Interface edits in a nanobody against D-sorbitol dehydrogenase

The target was the membrane-bound, FAD-containing D-sorbitol dehydrogenase of Betaproteobacteria.

Target sequence: MIVSRRQFIRTGVAGSLLLAFSGWLNAAGERRLSSDERAMLAAIAAALLDGALPPAGDERSRLVALTVDGIARTIAGLSVASQREIGELFGLLVLAPGRMVLAGVGKPWREAGVGDVSAFLESWRTSRLALLQGAYAALHDLTFGAWYARPDTWEAIAYPGPPRGYF

Starting nanobody, numbered sequentially: QVQLVESGGGLVQPGGSLRLSCAASGFTLRSYFNYWVRQAPGKGPEWLSHMTGYLGITKYTDSVKGRFTISRDNAKNTLYLQMNSLKPDDTAVYYCVAIDFDGRPRTYWGQGTQVTVSS

Structure prediction before any mutation:
């Protein structure tokens, strides 16, 4: 039956997509990030969280890496359409033309300083182009969402706390 | 003037459901991270769930995951918490919280609404 053959093919494709989708996630359920994507997100996270991160050193690097891991987990939980759109944004920013022309970051992300990356982020945040403002908002949501998902960061944002005297 | 007003609390039997609302005025909820926090008598605050501003990404603490659902109606500028399969341990004052992370973090709290789960 032709319908049975098409149904078998679609079933096999769906099973393959399920296995492929599962293979996109690492053991911790995170989206697989390329080395270049991780470098880019680390630079962005370091700039956005500069006021909350410790000074340069091993602890700063560790916290930035944890934040990037959290971003990957967050992306993995989004719709397939959202993951694709974010992946396109990341692909554009990791390529030298996109980084240099659209972000205005001359150095590779691994070498980009907080100042240059902050200037890039500010230019998108204040852009007249809704697309760039939206892209900034997405990077902001992903980064701060990942950072403040950790309970040990909540003290800085819980003050002043609930109104007095009502339990 | 910035204001968050919770409503929808009350007395409910174990296994029951409630839907909390948080109406915001003076600012746009979508511009902020939105949280639900509860505080049981004699205990510290427990952060339950949040939704990010622009993308609306949701996260839940393990104790409520699968039972509670955070949502937001941007047109009504209102945050919701759908609470299902309620347990006596869910008895608390529930607060709506909005946090602006642009620049210096600014946190806005509602007055809270009481939820009591009892036979």
């Amino acid at each position: 039956m032709i319908v049975s053959r098409r149904q078998f093919i679609r079933t096999g494709v769906a099973g393959s997509l399920l296995l492929a989708f599962s293979g996109w996630l690492n053991a911790a359920g995170e989206r697989r990030l390329s080395s270049d994507e991780r470098a880019m997100l680390a630079a962005i996270a370091a700039a956005l969280l500069d006021g909350a991160l410790p000074p340069a050193g091993d602890e700063r690097s560790r916290l930035v890496a944890l934040t990037v891991d959290g971003i990957a987990r967050t992306i993995a939980g989004l719709s397939v359409a959202s993951q694709r759109e974010i992946g396109e944004l990341f692909g554009l920013l990791v390529l030298a033309p996109g980084r240099m022309v659209l972000a205005g970051v001359g150095k590779p992300w691994r070498e980009a300083g907080v100042g240059d990356v902050s200037a890039f982020l500010e230019s998108w945040r204040t852009s007249r182009l809704a697309l760039l403002q939206g892209a900034y908002a997405a990077l902001h949501d992903l980064t701060f969402g990942a950072w403040y998902a950790r309970p040990d960061t909540w003290e800085a944002i819980a003050y002043p706390g609930p109104p007095r005297g009502y339990f | 003037q910035v204001q968050l007003v919770e409503s929808g609390g009350g007395l409910v039997q174990p296994g029951g459901s409630l839907r909390l609302s948080c109406a915001a005025s003076g600012f746009t909820l979508r511009s902020y991270f939105n949280y639900w926090v509860r505080q049981a008598p004699g205990k510290g605050p427990e952060w339950l769930s949040h939704m990010t501003g622009y993308l609306g990404i949701t996260k839940y603490t393990d104790s409520v995951k699968g039972r509670f659902t955070i949502s937001r109606d941007n047109a009504k500028n209102t945050l919701y918490l759908q609470m299902n399969s309620l347990k006596p341990d869910d008895t608390a004052v529930y607060y709506c919280v909005a946090i602006d992370f642009d620049g210096r973090p600014r946190t806005y709290w509602g007055q809270g609404t009481q939820v009591t789960v009892s036979s």

All structures and effects described here came from computational prediction and may not reflect real binding.

1. The first mutant combined L55R, G56Y and K59L in the binder's CDR2. L55 had rested against target A138, D141 and L142, G56 had grazed D141, and K59 had met A149. The mutant was predicted to lose affinity. It could not be placed reliably on the target, leaving the cause unresolved, and the starting nanobody remained the working design.

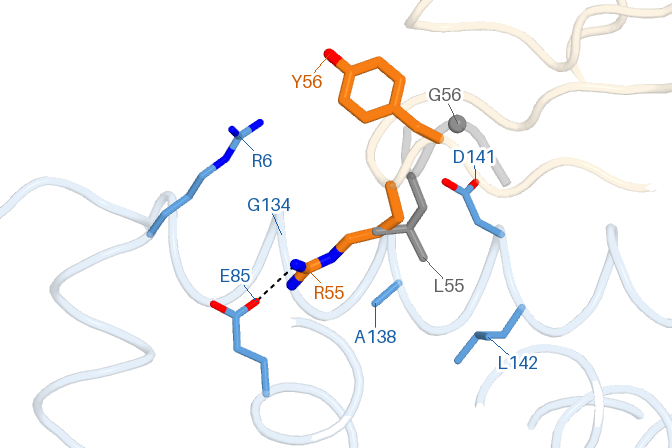
L55R and G56Y near target A138, D141 and L142, with old side chains gray, new ones orange and target residues blue. In every panel, a dashed line is a polar contact in that particular model; the text counts only contacts that most of the models share.

2. I57T in CDR2 accompanied I99L and F101W in CDR3. I57 had touched target T74, I99 had touched I157, and F101 had lain against H140, F144 and Y148. The predicted effect on binding was a reduction. No dependable pose emerged, although tryptophan may have been too bulky for the site.

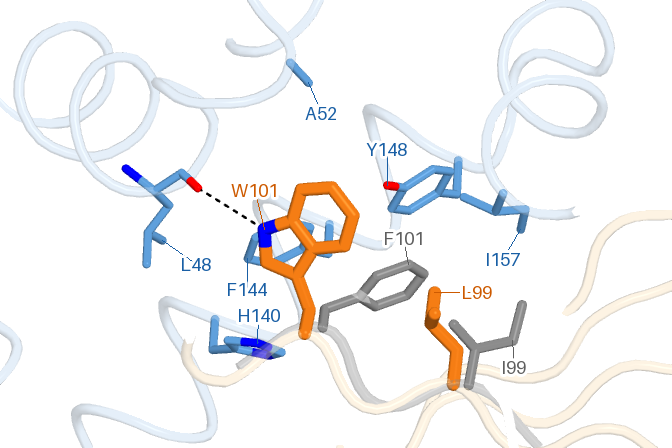
F101W and I99L near target H140, F144, Y148 and I157.

3. G56N replaced the glycine bordering target D141, while R106L replaced a CDR3 arginine with no stable target contact. The predicted affinity exceeded that of the working design, and both edits were carried forward. N56 still only brushed D141 and L106 found no steady partner, so the contacts did not explain the gain.

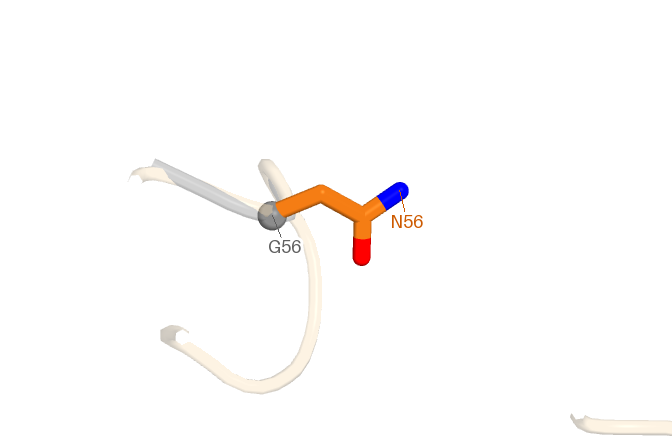
G56N, with no target residue near enough to be drawn.

4. Y54D and L55S altered two CDR2 residues whose backbones hydrogen-bonded to target D141. Y54 had also covered target G134 and A137, and L55 had covered A138 and L142. This mutant was expected to lose much of its affinity. Its pose was uncertain, but the smaller polar side chains probably sacrificed packing, and aspartate may have repelled D141.

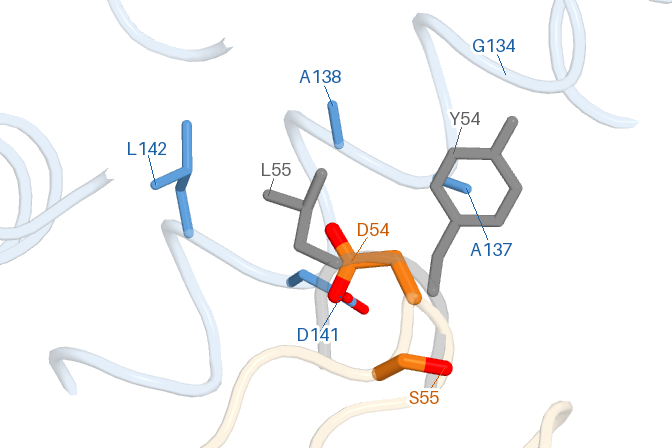
Y54D and L55S, overlaid on the earlier pose, near target A137, A138, D141 and L142.

5. F33Y added a hydroxyl to the CDR1 ring lying against target D141, F144 and G145, and G53N replaced a CDR2 glycine at the edge of D141. The modelled effect was weaker binding than in the working design. Without a reliable pose, neither edit could be singled out.

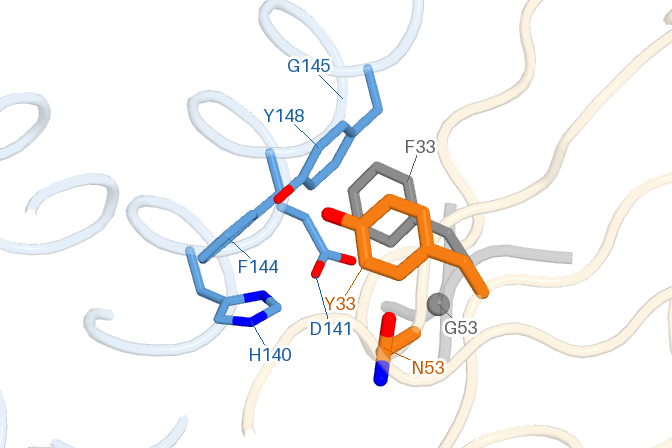
F33Y and G53N near target H140, D141, F144 and G145.

6. F33P, L55H and D102P spanned all three CDRs. F33 and L55 had flanked target D141, while binder D102 had hydrogen-bonded to target Y136 and H140. Predicted affinity fell far below that of the working design. No binding mode was clear; the prolines may have distorted their loops, and P102 could not reproduce aspartate's side-chain bonds.

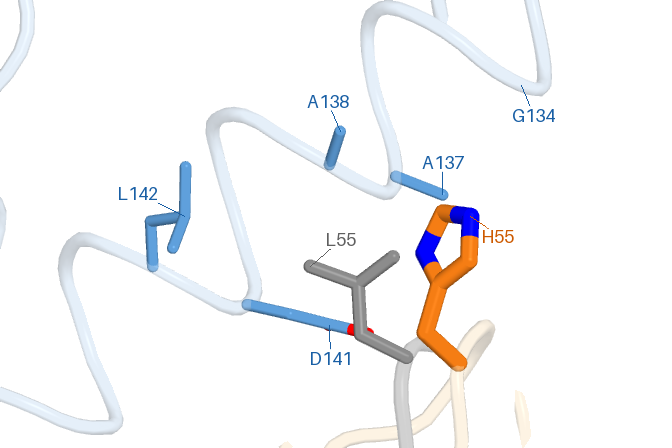
L55H near target A138, D141 and L142.

7. R30S in CDR1 and H50M in CDR2 came with L106R, which restored the original arginine. None of the outgoing residues had touched the target consistently. The mutant was predicted to gain considerable affinity and became the working design. M50 settled against target G145, whereas S30 and R106 had no steady contacts. Binder Y35 gained a hydrogen bond to the target Y148 backbone, and binder I57 and K59 reached target L142 and A149, respectively. Flexible, nonpolar methionine plausibly filled the space over the glycine, although its contribution was not isolated.

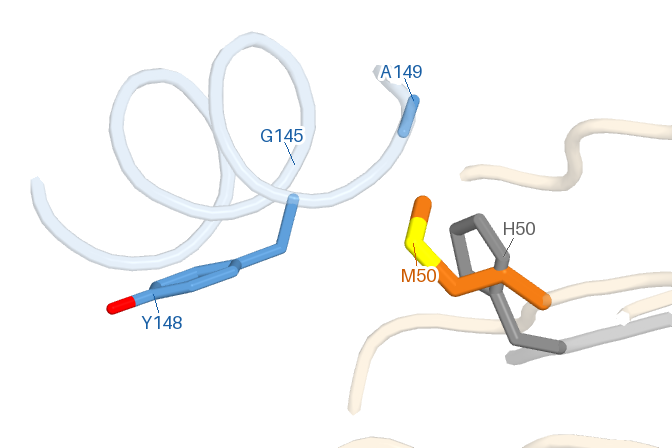
H50M near target G145, Y148 and A149.

8. The next edits were Y35S in CDR1 and F101Y and P105L in CDR3. Y35 had bonded to the target Y148 backbone, F101 had contacted H140, F144, Y148 and I157, and P105 had touched I157. The computed effect on binding was a large reduction. The pose shifted: S35 lost contact, Y101 lay against target R125, Y136 and H140, and L105 made only glancing contacts. Binder T107 and W109 also lost their bonds to the target backbone. Serine was probably too short to replace tyrosine as an anchor.

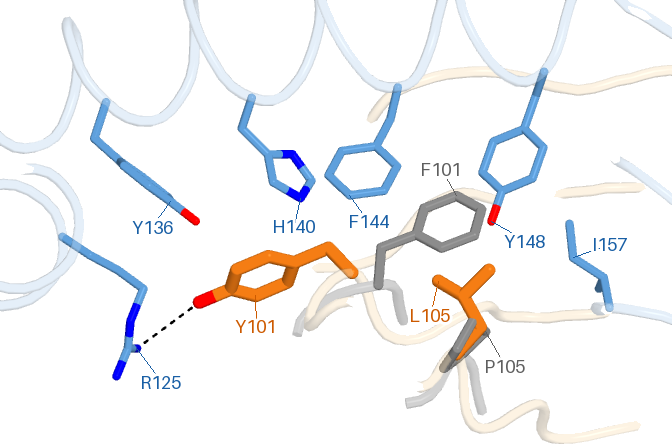
F101Y and P105L near target R125, Y136, H140, F144 and I157.

9. Y54H and K59D both lay in CDR2. Y54 had covered target G134, A137 and A138, while K59 had hydrogen-bonded to T74 and touched A149. The expected affinity trailed that of the working design by a wide margin. H54 added a hydrogen bond to target D141, but D59 scarcely reached A149. Binder L55 and I57 lost target L142, and binder Y35 lost its backbone partner. The short, acidic aspartate probably could not substitute for lysine, and the extra bond apparently failed to compensate.

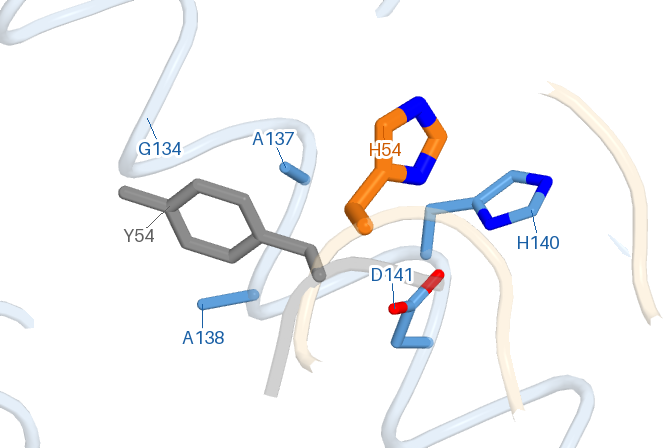
Y54H near target A137, H140 and D141.

10. F33I, G53Q and F101N changed one residue in each CDR. F33 had contacted target H140, D141, F144 and G145, F101 had spanned H140, F144, Y148 and I157, and G53 had skirted D141. The mutant was predicted to gain affinity, and all three edits were kept. I33 packed against target F144 and Y148, Q53 hydrogen-bonded to H140, and N101 retained only F144. Binder Y35 and M50 now packed against target Y148, and Y35 also bonded to W154, although binder Y54 and L55 lost some packing. Removing two rings may have let the target's aromatics sit closer, while glutamine may have offered reach that asparagine had lacked.

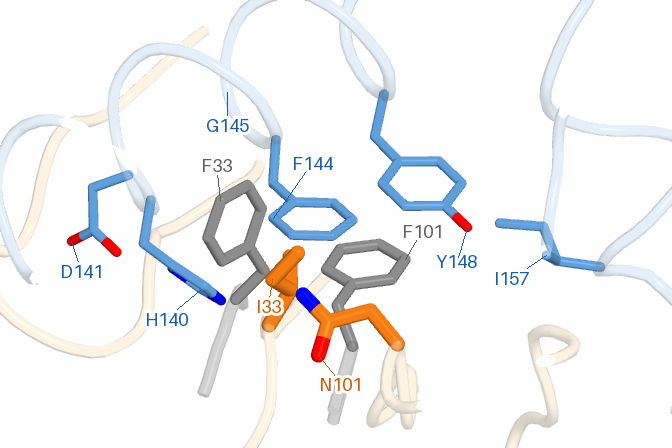
F33I and F101N near target H140, F144 and Y148.

11. I57E was paired with T107F. In CDR2, I57 had touched target T74, D141 and L142; in CDR3, T107 had hydrogen-bonded to the backbone of target I157 and Y159. The predicted effect was a steep reduction in binding. E57 only grazed target L78, and F107 touched I157 but made neither bond. Binder Y35 and Q53 lost their bonds to target W154 and H140, respectively. Likely causes were the missing threonine hydroxyl and a negative charge introduced near D141.

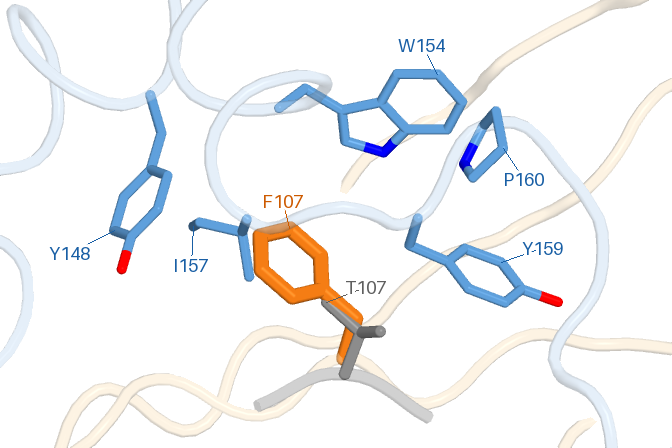
T107F near target W154, I157 and Y159.

12. Y35H changed the tyrosine bonded to target Y148 and W154, and L55I changed the leucine over target A137, A138 and D141. The modelled affinity trailed that of the working design. H35 still packed against Y148 but formed neither hydrogen bond, and I55 lost A137. Binder N101 gained a bond to target Y148, while binder T107 lost its bond to target Y159. Histidine, like serine, seemed too short at position 35.

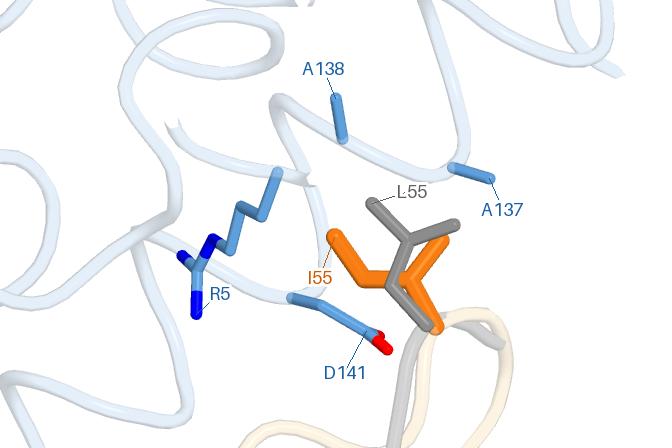
L55I near target A137, A138 and D141.

13. I33T and N101R replaced two binder residues touching target F144, with I33 also touching Y148. The mutant was expected to lose substantial affinity. The pose moved, T33 held no steady contact, and R101 lay beside target R125. Binder Y35 and Q53 lost their hydrogen bonds. Repulsion between the arginines and reduced nonpolar packing at position 33 were both plausible causes.

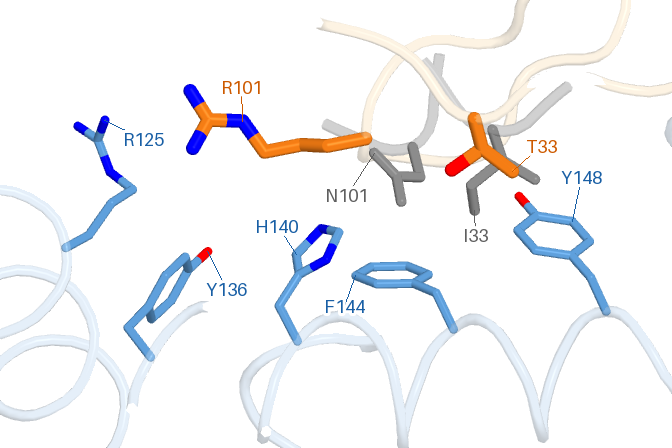
N101R and I33T near target R125, H140, F144 and Y148.

14. M50S shortened the side chain over target G145, Y148 and A149, while T107I replaced the threonine bonded to the target backbone. The computed effect on binding was a large reduction. S50 lost contact, and I107 touched target Y159 without hydrogen bonding. Binder I99 and W109 gained packing against target W154, but binder Y35 lost its bond there. Serine probably left a gap, and isoleucine, like phenylalanine, had no hydroxyl to offer.

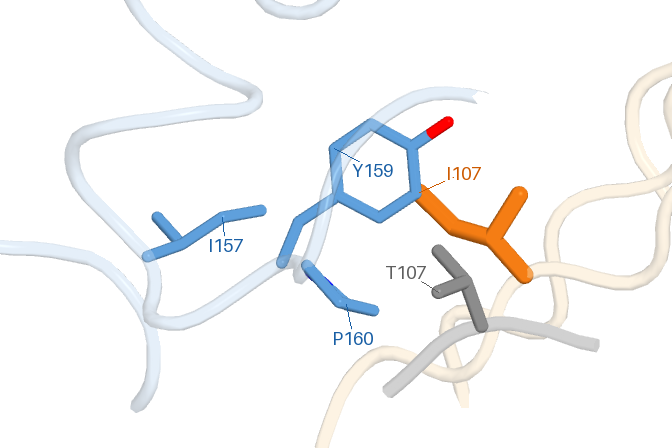
T107I near target I157, Y159 and P160.

15. T52R, Y54S and K59Y all fell in CDR2. T52 had hydrogen-bonded to target D141, Y54 had covered Y136, A137, H140 and D141, and K59 had bonded to T74. Predicted affinity lay far below that of the working design. No trustworthy pose was found; arginine, though opposite in charge to D141, may have been too long, and serine removed a broad packing surface.

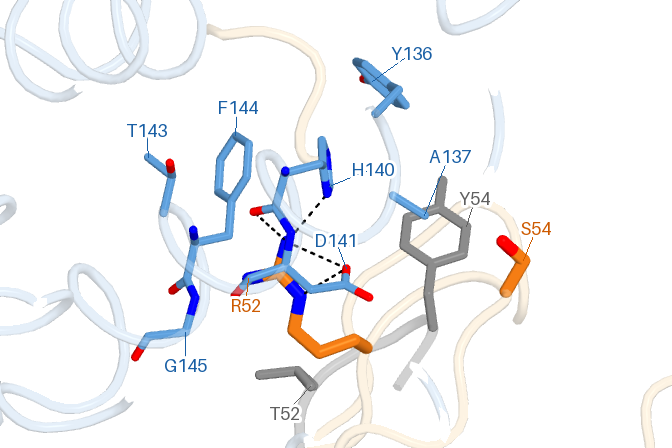
T52R and Y54S near target Y136, A137, H140 and D141.

The best design overall was mutant 10, predicted to bind far better than the starting nanobody through a confidently modelled interface. It carried R30S, F33I, H50M, G53Q, G56N and F101N.

Final sequence: QVQLVESGGGLVQPGGSLRLSCAASGFTLSSYINYWVRQAPGKGPEWLSMMTQYLNITKYTDSVKGRFTISRDNAKNTLYLQMNSLKPDDTAVYYCVAIDNDGRPRTYWGQGTQVTVSS

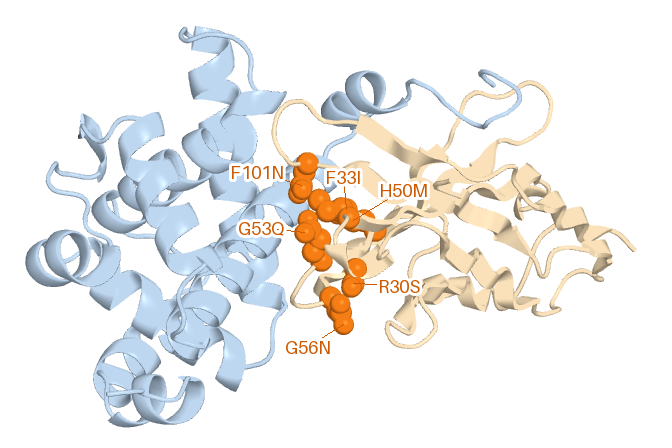
The final complex, with the target pale blue, the binder pale orange and side chains differing from the start as orange spheres.

Because edits came in groups, individual preferences remained inferences. Around target D141, the predictions favored a binder with hydrogen bonds from T52 and the backbone of Y54 and L55, supported by tyrosine at 54 and nonpolar side chains at 55 and 57. Binder Q53 bonded to target H140, and the long, positive K59 reached target T74. Along target F144, G145 and Y148, they favored nonpolar isoleucine at binder position 33, methionine at 50 and a compact, neutral residue at 101. Binder Y35 bridged target Y148 and W154, and the hydroxyl-bearing T107 engaged the backbone of target I157 and Y159. Binder framework residues W47, Y95 and W109, never varied, packed along the target from W154 to F167. The predictions disfavored acidic residues at binder positions 54, 57 and 59, shorter side chains at 35 and 50, nonpolar replacements at 107, and bulk or positive charge at 101, near target R125.